# Swapping nanobody side chains against an XRE family regulator

The surface this nanobody covers lies on an XRE family transcriptional regulator from Bacteroidota. It combines a helix bearing aromatic, aliphatic and charged side chains with a largely looped stretch near the C-terminus.

Target sequence: MMTNTNLPSEIEQYVIDFVKQLRKDRKLSQEDIGNIIGVSRSYIQDIESLSRSATYNLDHINSLSDYFKLSPQAFLPPKAFPN

Starting nanobody (VHH): QVQLQESGGGSVQAGGSLRLSCVASGSIAVVYIMDWYRQAPGKQRELVAGITIDLNPEYGDFVKGRFTISRDNAKNTVYLQMDSLKPEDTAVYYCAALVTTSSGKIRKYWGHGTQVTVSS

Computed backbone of the complex, before any changes:
């Protein structure tokens, strides 16, 4: 199985895309997202880059959901991706 | 495809009220956020109010309690009650929505806008 890839899984990519769209929707910079979750702007840049070297963890999602006043569930796809 | 349709715009005297509505329809799985933006001539488009699927509102600073956003999740409809209107509120008001479509794509959609004109 896939265990050692740097590429985000489908569900990880969904979360990344959702946060990216959400920050653009509210005219927030990558630095603003970094401030919300306690990481550097470059950490967010790495998450959003095509070469991806990082992803959001559950604590990041919790902080983002509290900031945007959405349930943490909103950051996950409505249905599981098939295996 | 997803479509947003605004209604309720028009002309009113200063101090008056209007209620805007916007319905999202089409191939929608979830509507996470519905917003009202406005754009006056010569100005940048600005957020008036937004409301999440969990019914948490936010407002632009200029609203100062004069407007109330609400939403009916069963109808995918957002409302903007605008009270104590001022000539400065004259603008085109646009509905927007952050959506996951039935095919799983995360997209922002915009309505065509509705004119609000407030005369002194």
């Amino acid at each position: 199985m896939m265990t050692n890839t740097n590429l985000p899984s489908e569900i990880e990519q969904y979360v990344i895309d959702f946060v990216k769209q959400l920050r653009k929707d509210r005219k927030l910079s990558q630095e603003d997202i970094g401030n919300i979750i306690g990481v550097s702007r470059s950490y967010i840049q790495d998450i959003e880059s095509l070469s991806r070297s990082a992803t959001y963890n559950l604590d990041h999602i919790n902080s983002l959901s509290d900031y945007f006043k959405l349930s943490p569930q909103a950051f996950l796809p409505p249905k599981a991706f098939p295996n | 495809q997803v479509q947003l349709q605004e209604s309720g715009g028009g002309s009113v005297q200063a101090g008056g009220s209007l209620r805007l509505s916007c319905v999202a329809s089409g191939s929608i799985a979830v509507v996470y956020i519905m917003d009202w933006y406005r754009q006056a001539p010569g100005k940048q488009r600005e957020l008036v109010a937004g409301i999440t699927i969990d019914l948490n509102p936010e407002y632009g600073d200029f609203v100062k309690g004069r407007f109330t956003i609400s939403r009916d999740n069963a109808k995918n409809t957002v409302y903007l009650q605008m009270d104590s209107l001022k000539p400065e509120d004259t603008a085109v008001y646009y509905c927007a929505a952050l959506v996951t479509t039935s095919s799983g794509k995360i997209r922002k959609y915009w309505g065509h806008g509705t004119q609000v004109t407030v005369s002194s």

Numbering is sequential along each chain rather than by an antibody scheme. At the start, the binder's CDR1 and CDR3 lie against target residues from Tyr14 to Arg26 and reach Pro78, while CDR2 meets target Lys69 to Ser71 and Arg26.

All structures and outcomes here come from a structural model, so they are plausible predictions that no measurement has verified. Each candidate carries swaps in the binder and is compared with the baseline, the best design so far.

## 1. I106M/K108Y

Problem: What does the CDR3 double swap I106M/K108Y do?

Solution: The candidate scores far below the baseline and is dropped. Binder Ile106 normally packs against target Tyr14, Asp17, Phe18 and Gln21, and binder Lys108 forms a salt bridge with target Asp25. Tyrosine cannot supply that charge, but the model finds no reliable placement for the candidate, and neither swap can be singled out.

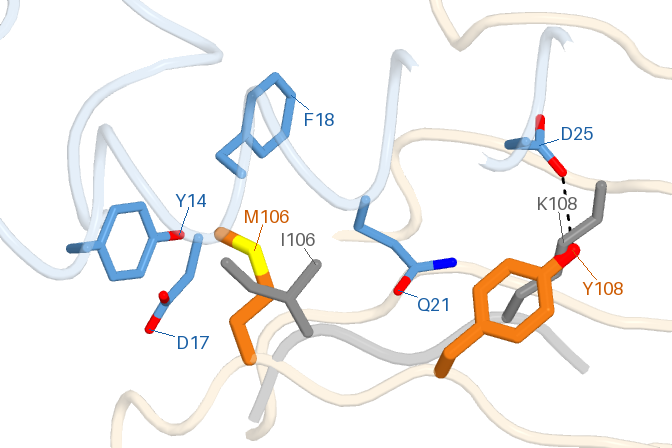
I106M/K108Y beside target Tyr14, Asp17, Phe18, Gln21 and Asp25, with old side chains gray, new ones orange and target residues blue. In every panel, a dashed line is a polar contact in that particular model; the text goes by what most predictions agree on, which may be fewer bonds.

## 2. G104L

Problem: How does G104L, in CDR3, change things?

Solution: It is expected to enhance affinity and enters the baseline. Glycine only grazes target Tyr14, whereas leucine rests on target Pro78, Lys79 and Phe81. Binder Thr100 also gains packing against target Tyr14. The added nonpolar contact probably outweighs a new close approach between two positive charges, binder Lys108 and target Arg26.

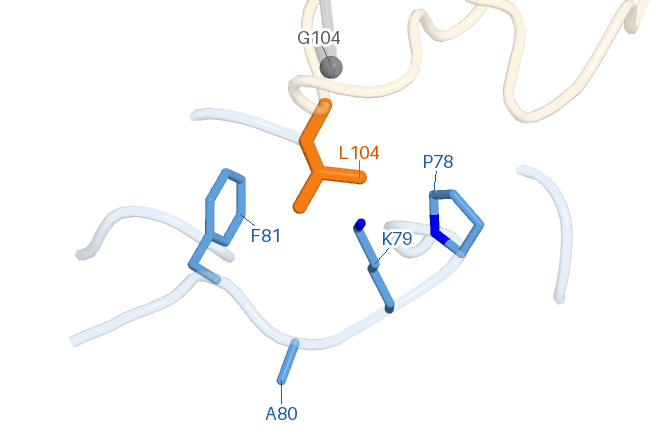
G104L with target Pro78, Lys79, Ala80 and Phe81.

## 3. D54W/L104V

Problem: What follows from D54W/L104V, spanning CDR2 and CDR3?

Solution: Predicted binding is sharply reduced, so the baseline stays. No trustworthy complex emerges. Bulky tryptophan replaces an aspartate that hydrogen-bonds to the backbone of target Ser71, and valine has less reach than leucine toward target Pro78, Lys79 and Phe81. Either or both could be responsible.

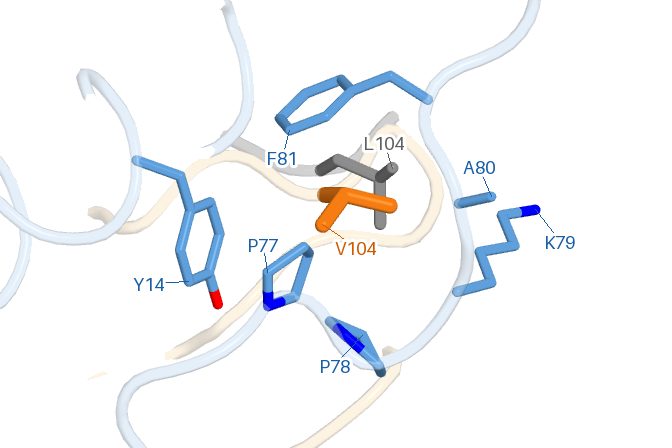
L104V laid onto the baseline pose, near target Tyr14 and Pro77 to Phe81.

## 4. L104F

Problem: How does an aromatic ring compare in CDR3, with L104F?

Solution: Predicted binding is essentially unchanged, and leucine stays. Phenylalanine keeps the contacts with target Pro78, Lys79 and Phe81 and adds Pro77. This patch seems to accept either large hydrophobic side chain, with no reward for the extra contact.

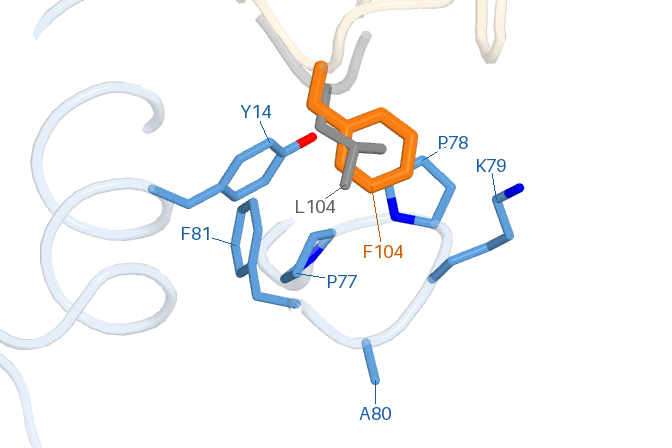
L104F among target Tyr14 and Pro77 to Phe81.

## 5. K108E

Problem: What is the effect of K108E, a charge reversal in CDR3?

Solution: The swap is computed to be unfavorable and is discarded. Although the binder no longer holds a positive charge here near target Arg26, it loses its packing and salt bridge with target Asp25. Glutamate instead sits close to that acid, and the two likely repel.

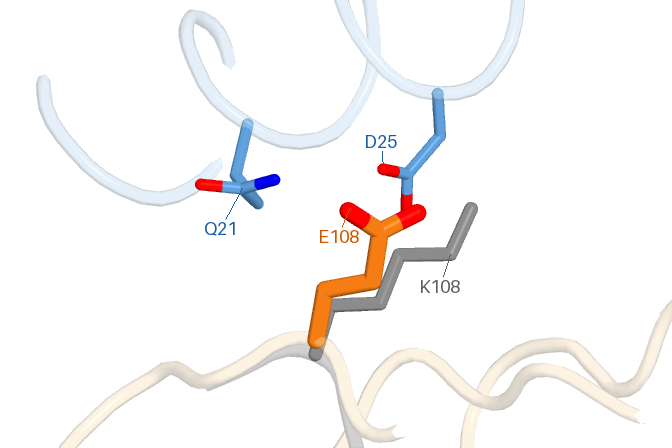
K108E next to target Gln21 and Asp25.

## 6. D54I

Problem: How does the CDR2 swap D54I fare?

Solution: It ranks about level with the baseline and is not kept. Isoleucine gives up the hydrogen bond to the backbone of target Ser71 and leans on target Lys69 and Leu70. Binder Asn56 also loses its bond to the backbone of target Lys69. The new packing may roughly repay the two lost bonds.

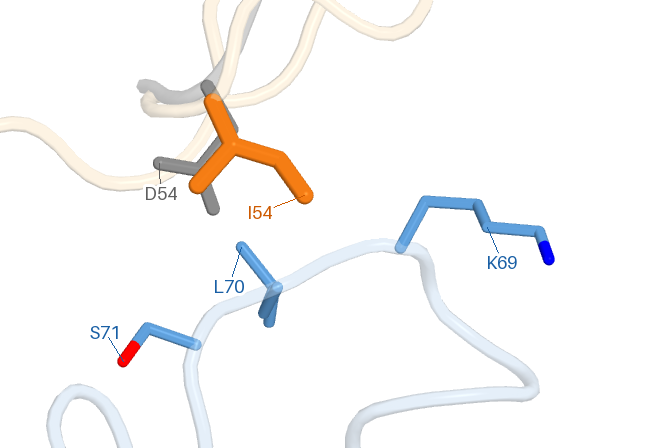
D54I alongside target Lys69, Leu70 and Ser71.

## 7. G50R

Problem: What happens with G50R in CDR2?

Solution: The candidate ranks much lower and is set aside, with no dependable binding mode. Binder Gly50 lies just within reach of target Arg26. An arginine here would plausibly crowd the interface and bring two positive charges together.

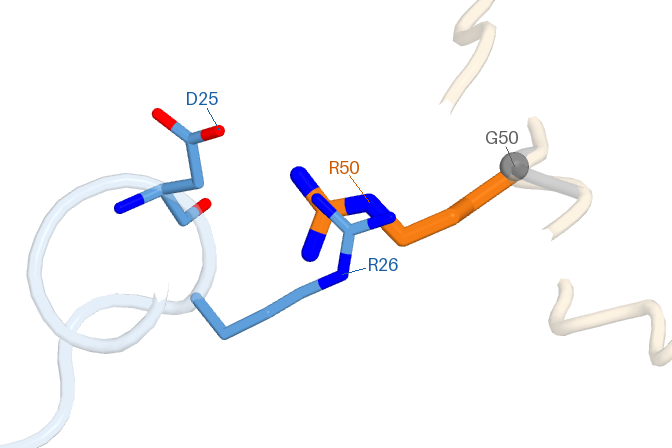
G50R laid onto the baseline pose, by target Asp25 and Arg26.

## 8. T52N

Problem: What comes of T52N, exchanging polar residues in CDR2?

Solution: Predicted binding is improved, and Asn52 joins the baseline. Both threonine and asparagine hydrogen-bond to the backbone of target Lys69 and touch target Leu70, so the contacts do not explain the gain. The amide may simply meet that backbone with better geometry.

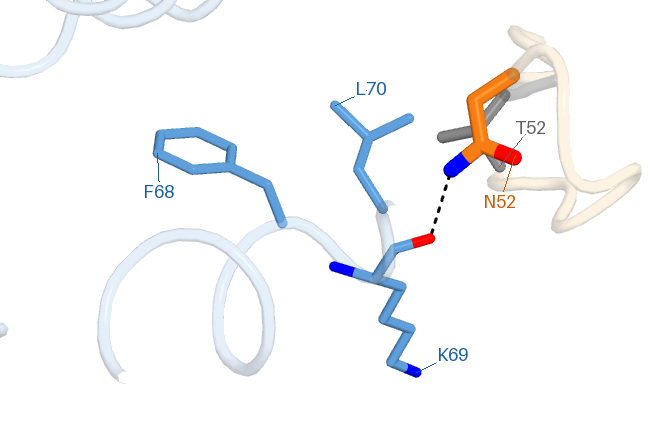
T52N facing target Phe68, Lys69 and Leu70.

## 9. K108R

Problem: How does K108R compare, keeping the charge in CDR3?

Solution: It scores below the baseline, so lysine remains. Arginine preserves both the packing and the salt bridge with target Asp25, leaving no obvious cause. Positive charge alone is apparently not enough, and lysine's slimmer tip may fit better.

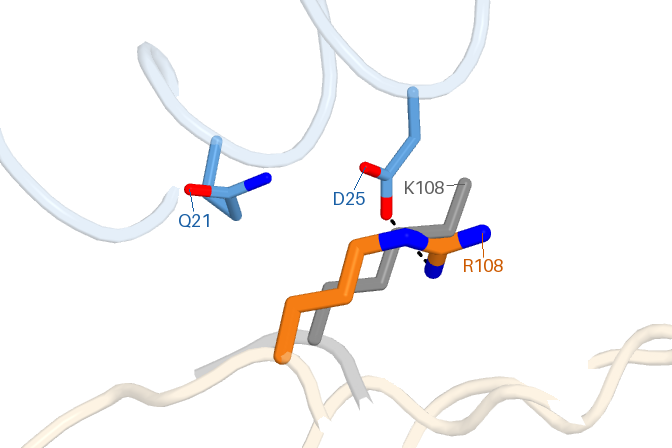
K108R near target Gln21 and Asp25.

## 10. D54I

Problem: What does D54I do now that the baseline carries Asn52?

Solution: This time it is expected to reduce affinity greatly, and Asp54 stays. The bond to the backbone of target Ser71 is again removed, but now the model cannot settle on a complex. Only binder position 52 differs from candidate 6, suggesting that these CDR2 neighbors depend on each other.

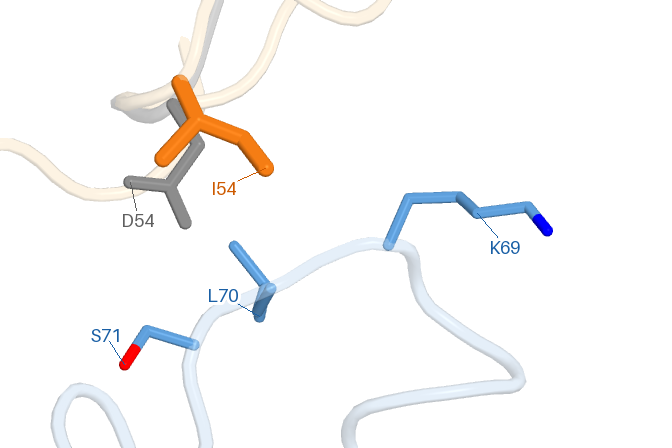
D54I with target Lys69, Leu70 and Ser71.

## 11. N52K/I53L

Problem: Where does the CDR2 pair N52K/I53L rank?

Solution: It ranks far lower and is not carried forward. Its placement is too uncertain to read contacts from. Lysine replaces the amide that bonds to the backbone of target Lys69 and may bring like charges together, while binder Ile53 only brushes target Leu70. That makes N52K the likelier cause, though it is not tested alone.

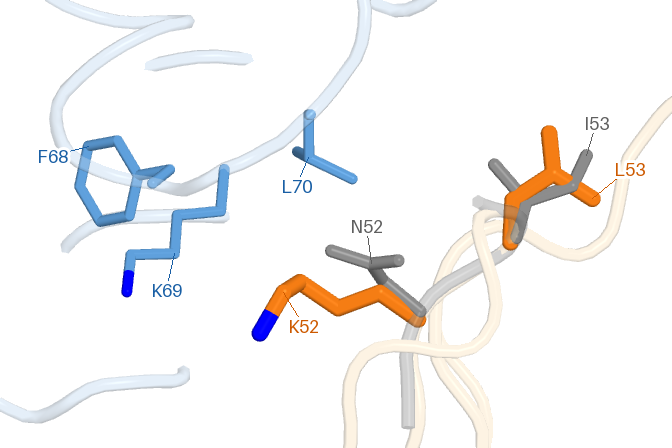
N52K/I53L beside target Phe68, Lys69 and Leu70.

## 12. I33L/L98M

Problem: What does I33L/L98M, in CDR1 and CDR3, bring?

Solution: The pair is computed to be favorable, and both swaps enter the baseline. Binder Ile33 only skims target Leu22, Asp25 and Arg26, whereas leucine packs against the last two. Binder Met98 retains leucine's contacts with target Gln21 and Leu22 and also reaches Phe18. In the binder's framework, Tyr37 gains a hydrogen bond to the backbone of target Asp25. A closer fit along the helix is the likely reason, though the credit cannot be divided.

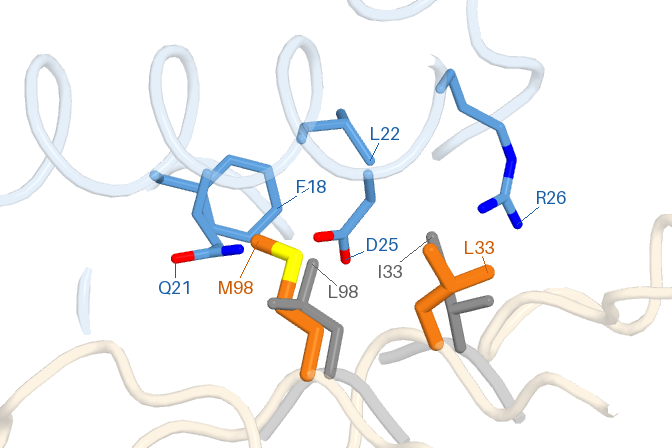
I33L/L98M against target Phe18, Gln21, Leu22, Asp25 and Arg26.

## 13. N56F/K105E

Problem: How does N56F/K105E, in CDR2 and CDR3, perform?

Solution: Predicted binding barely moves, and neither swap is kept. Phenylalanine still packs on target Lys69 but cannot make asparagine's hydrogen bond to its backbone, so that bond seems dispensable here. Binder position 105 has no lasting target contact with either charge.

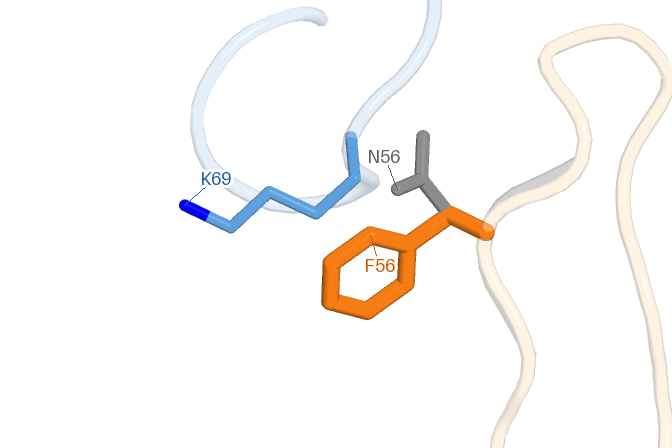
N56F next to target Lys69.

## 14. I106V

Problem: What does shortening a CDR3 side chain with I106V do?

Solution: The candidate scores about the same, and isoleucine stays. Valine loses touch with target Asp17 but still covers Tyr14, Phe18 and Gln21. Those three probably supply most of the useful packing at this position.

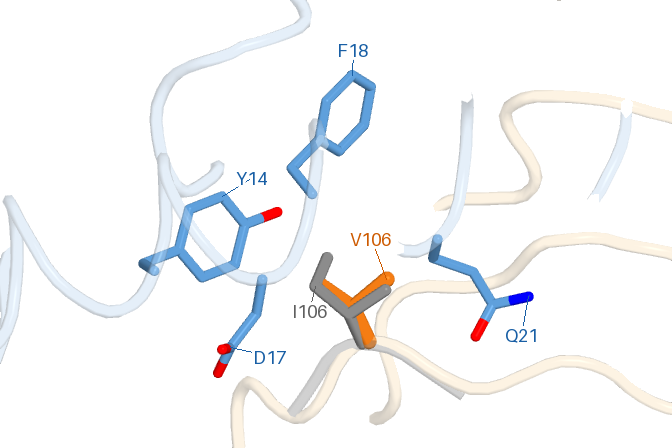
I106V over target Tyr14, Asp17, Phe18 and Gln21.

## 15. S102L/R107G

Problem: What results from S102L/R107G in CDR3?

Solution: Predicted binding is about unchanged, and the baseline stands. Binder Ser102 has only glancing contact with target Lys79, and leucine finds no stable partner. Binder position 107 makes no regular contact before or after. Binder Tyr37 loses its bond to the backbone of target Asp25 without evident cost.

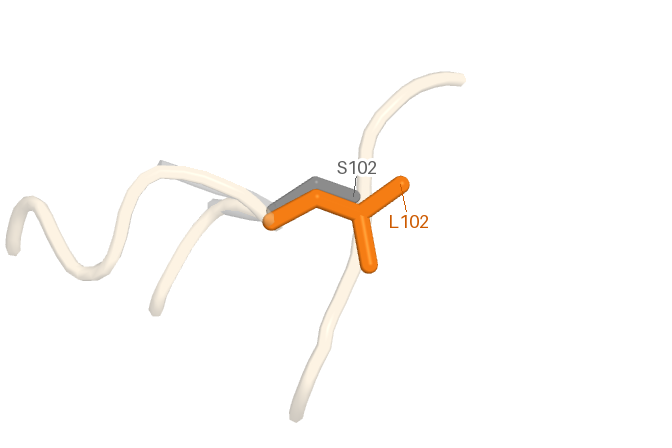
S102L, with no target residue close enough to draw.

## 16. L33R

Problem: How does the CDR1 swap L33R turn out?

Solution: It is computed to be strongly unfavorable and is dropped. Binder Leu33 packs on target Asp25 and Arg26, whereas the arginine variant has no convincing pose. Arginine could in principle pair with the target's acid, but its length and the neighboring positive charge probably work against it.

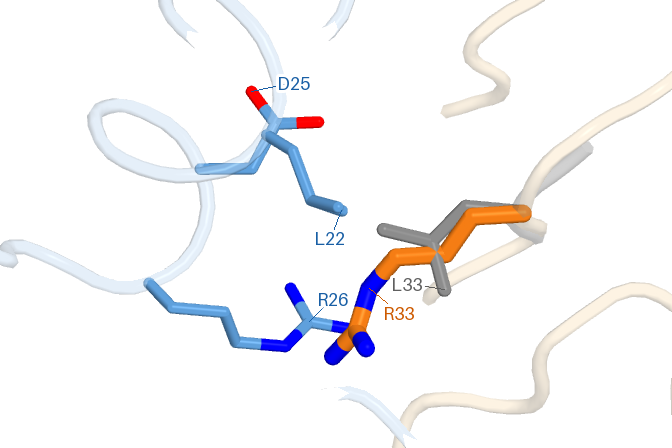
L33R laid onto the baseline pose, near target Leu22, Asp25 and Arg26.

## 17. M98F

Problem: What is the effect of M98F in CDR3?

Solution: The candidate scores far below the baseline, so methionine remains. Phenylalanine touches the same target residues, Phe18, Gln21 and Leu22, but binder Leu33 loses its packing against target Arg26. The rigid ring may disturb a fit that aliphatic chains allow, although the contacts only partly explain so large a drop.

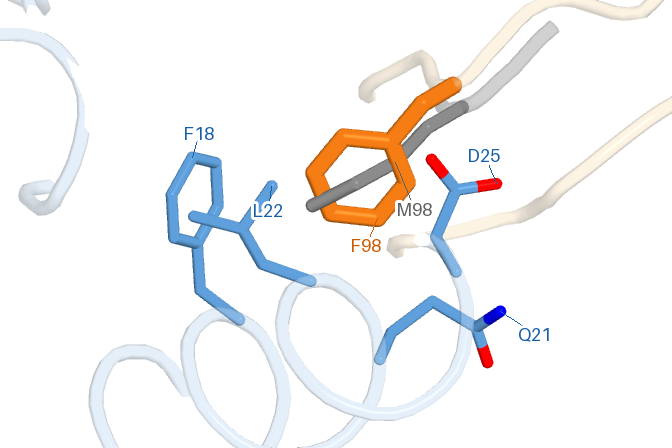
M98F amid target Phe18, Gln21, Leu22 and Asp25.

## 18. R107G

Problem: What does the CDR3 swap R107G do alone?

Solution: It ranks about level with the baseline and is not adopted. Neither arginine nor glycine holds a contact with the target. As in candidate 15, this side chain appears to contribute little to the interface.

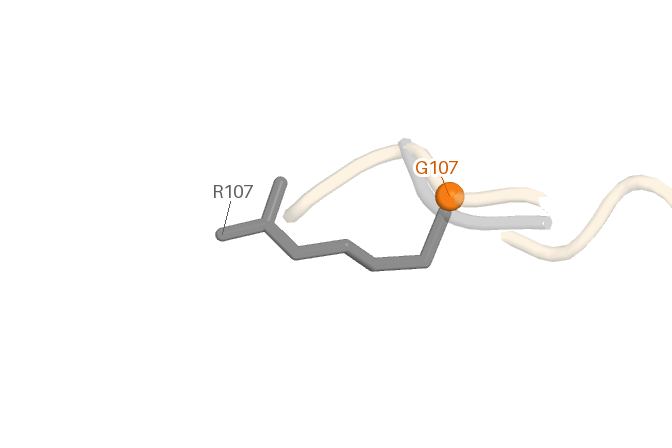
R107G, with no target residue near enough to show.

## The resulting design

The best design is candidate 12, which carries I33L/T52N/L98M/G104L. It ranks far higher than the start, and its predicted interface is moderately confident.

Final sequence: QVQLQESGGGSVQAGGSLRLSCVASGSIAVVYLMDWYRQAPGKQRELVAGINIDLNPEYGDFVKGRFTISRDNAKNTVYLQMDSLKPEDTAVYYCAAMVTTSSLKIRKYWGHGTQVTVSS

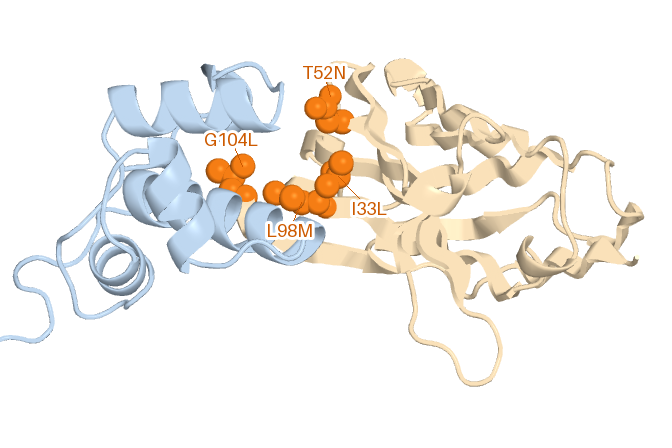
The whole final complex, with the target pale blue, the binder pale orange and side chains that differ from the start as orange spheres.

## What this target wants from a binder

The predictions favor hydrophobic contact along the target's helix and C-terminal loop. Binder position 104 suits leucine or phenylalanine against target Pro78, Lys79 and Phe81, and position 106 suits isoleucine or valine over target Tyr14, Phe18 and Gln21. Binder Leu33 and Met98 are favored as a pair, covering the helix from target Phe18 to Arg26.

Polar contacts complete the modelled interface. Binder Asn52 bonds to the backbone of target Phe68 and Lys69, and binder Asp54 to that of target Ser71. Lysine is the preferred residue tried at binder position 108, opposite target Asp25. Binder Tyr32 and Thr100 bond to target Tyr14, and binder Asp35 and Glu58 pair with target Arg26, though these four are never swapped.

The predictions disfavor arginine at binder positions 33 and 50, both near target Arg26, as well as phenylalanine at 98, glutamate or arginine at 108, and isoleucine at 54 once Asn52 is present. The swaps tried at binder positions 56, 102, 105 and 107 make little computed difference.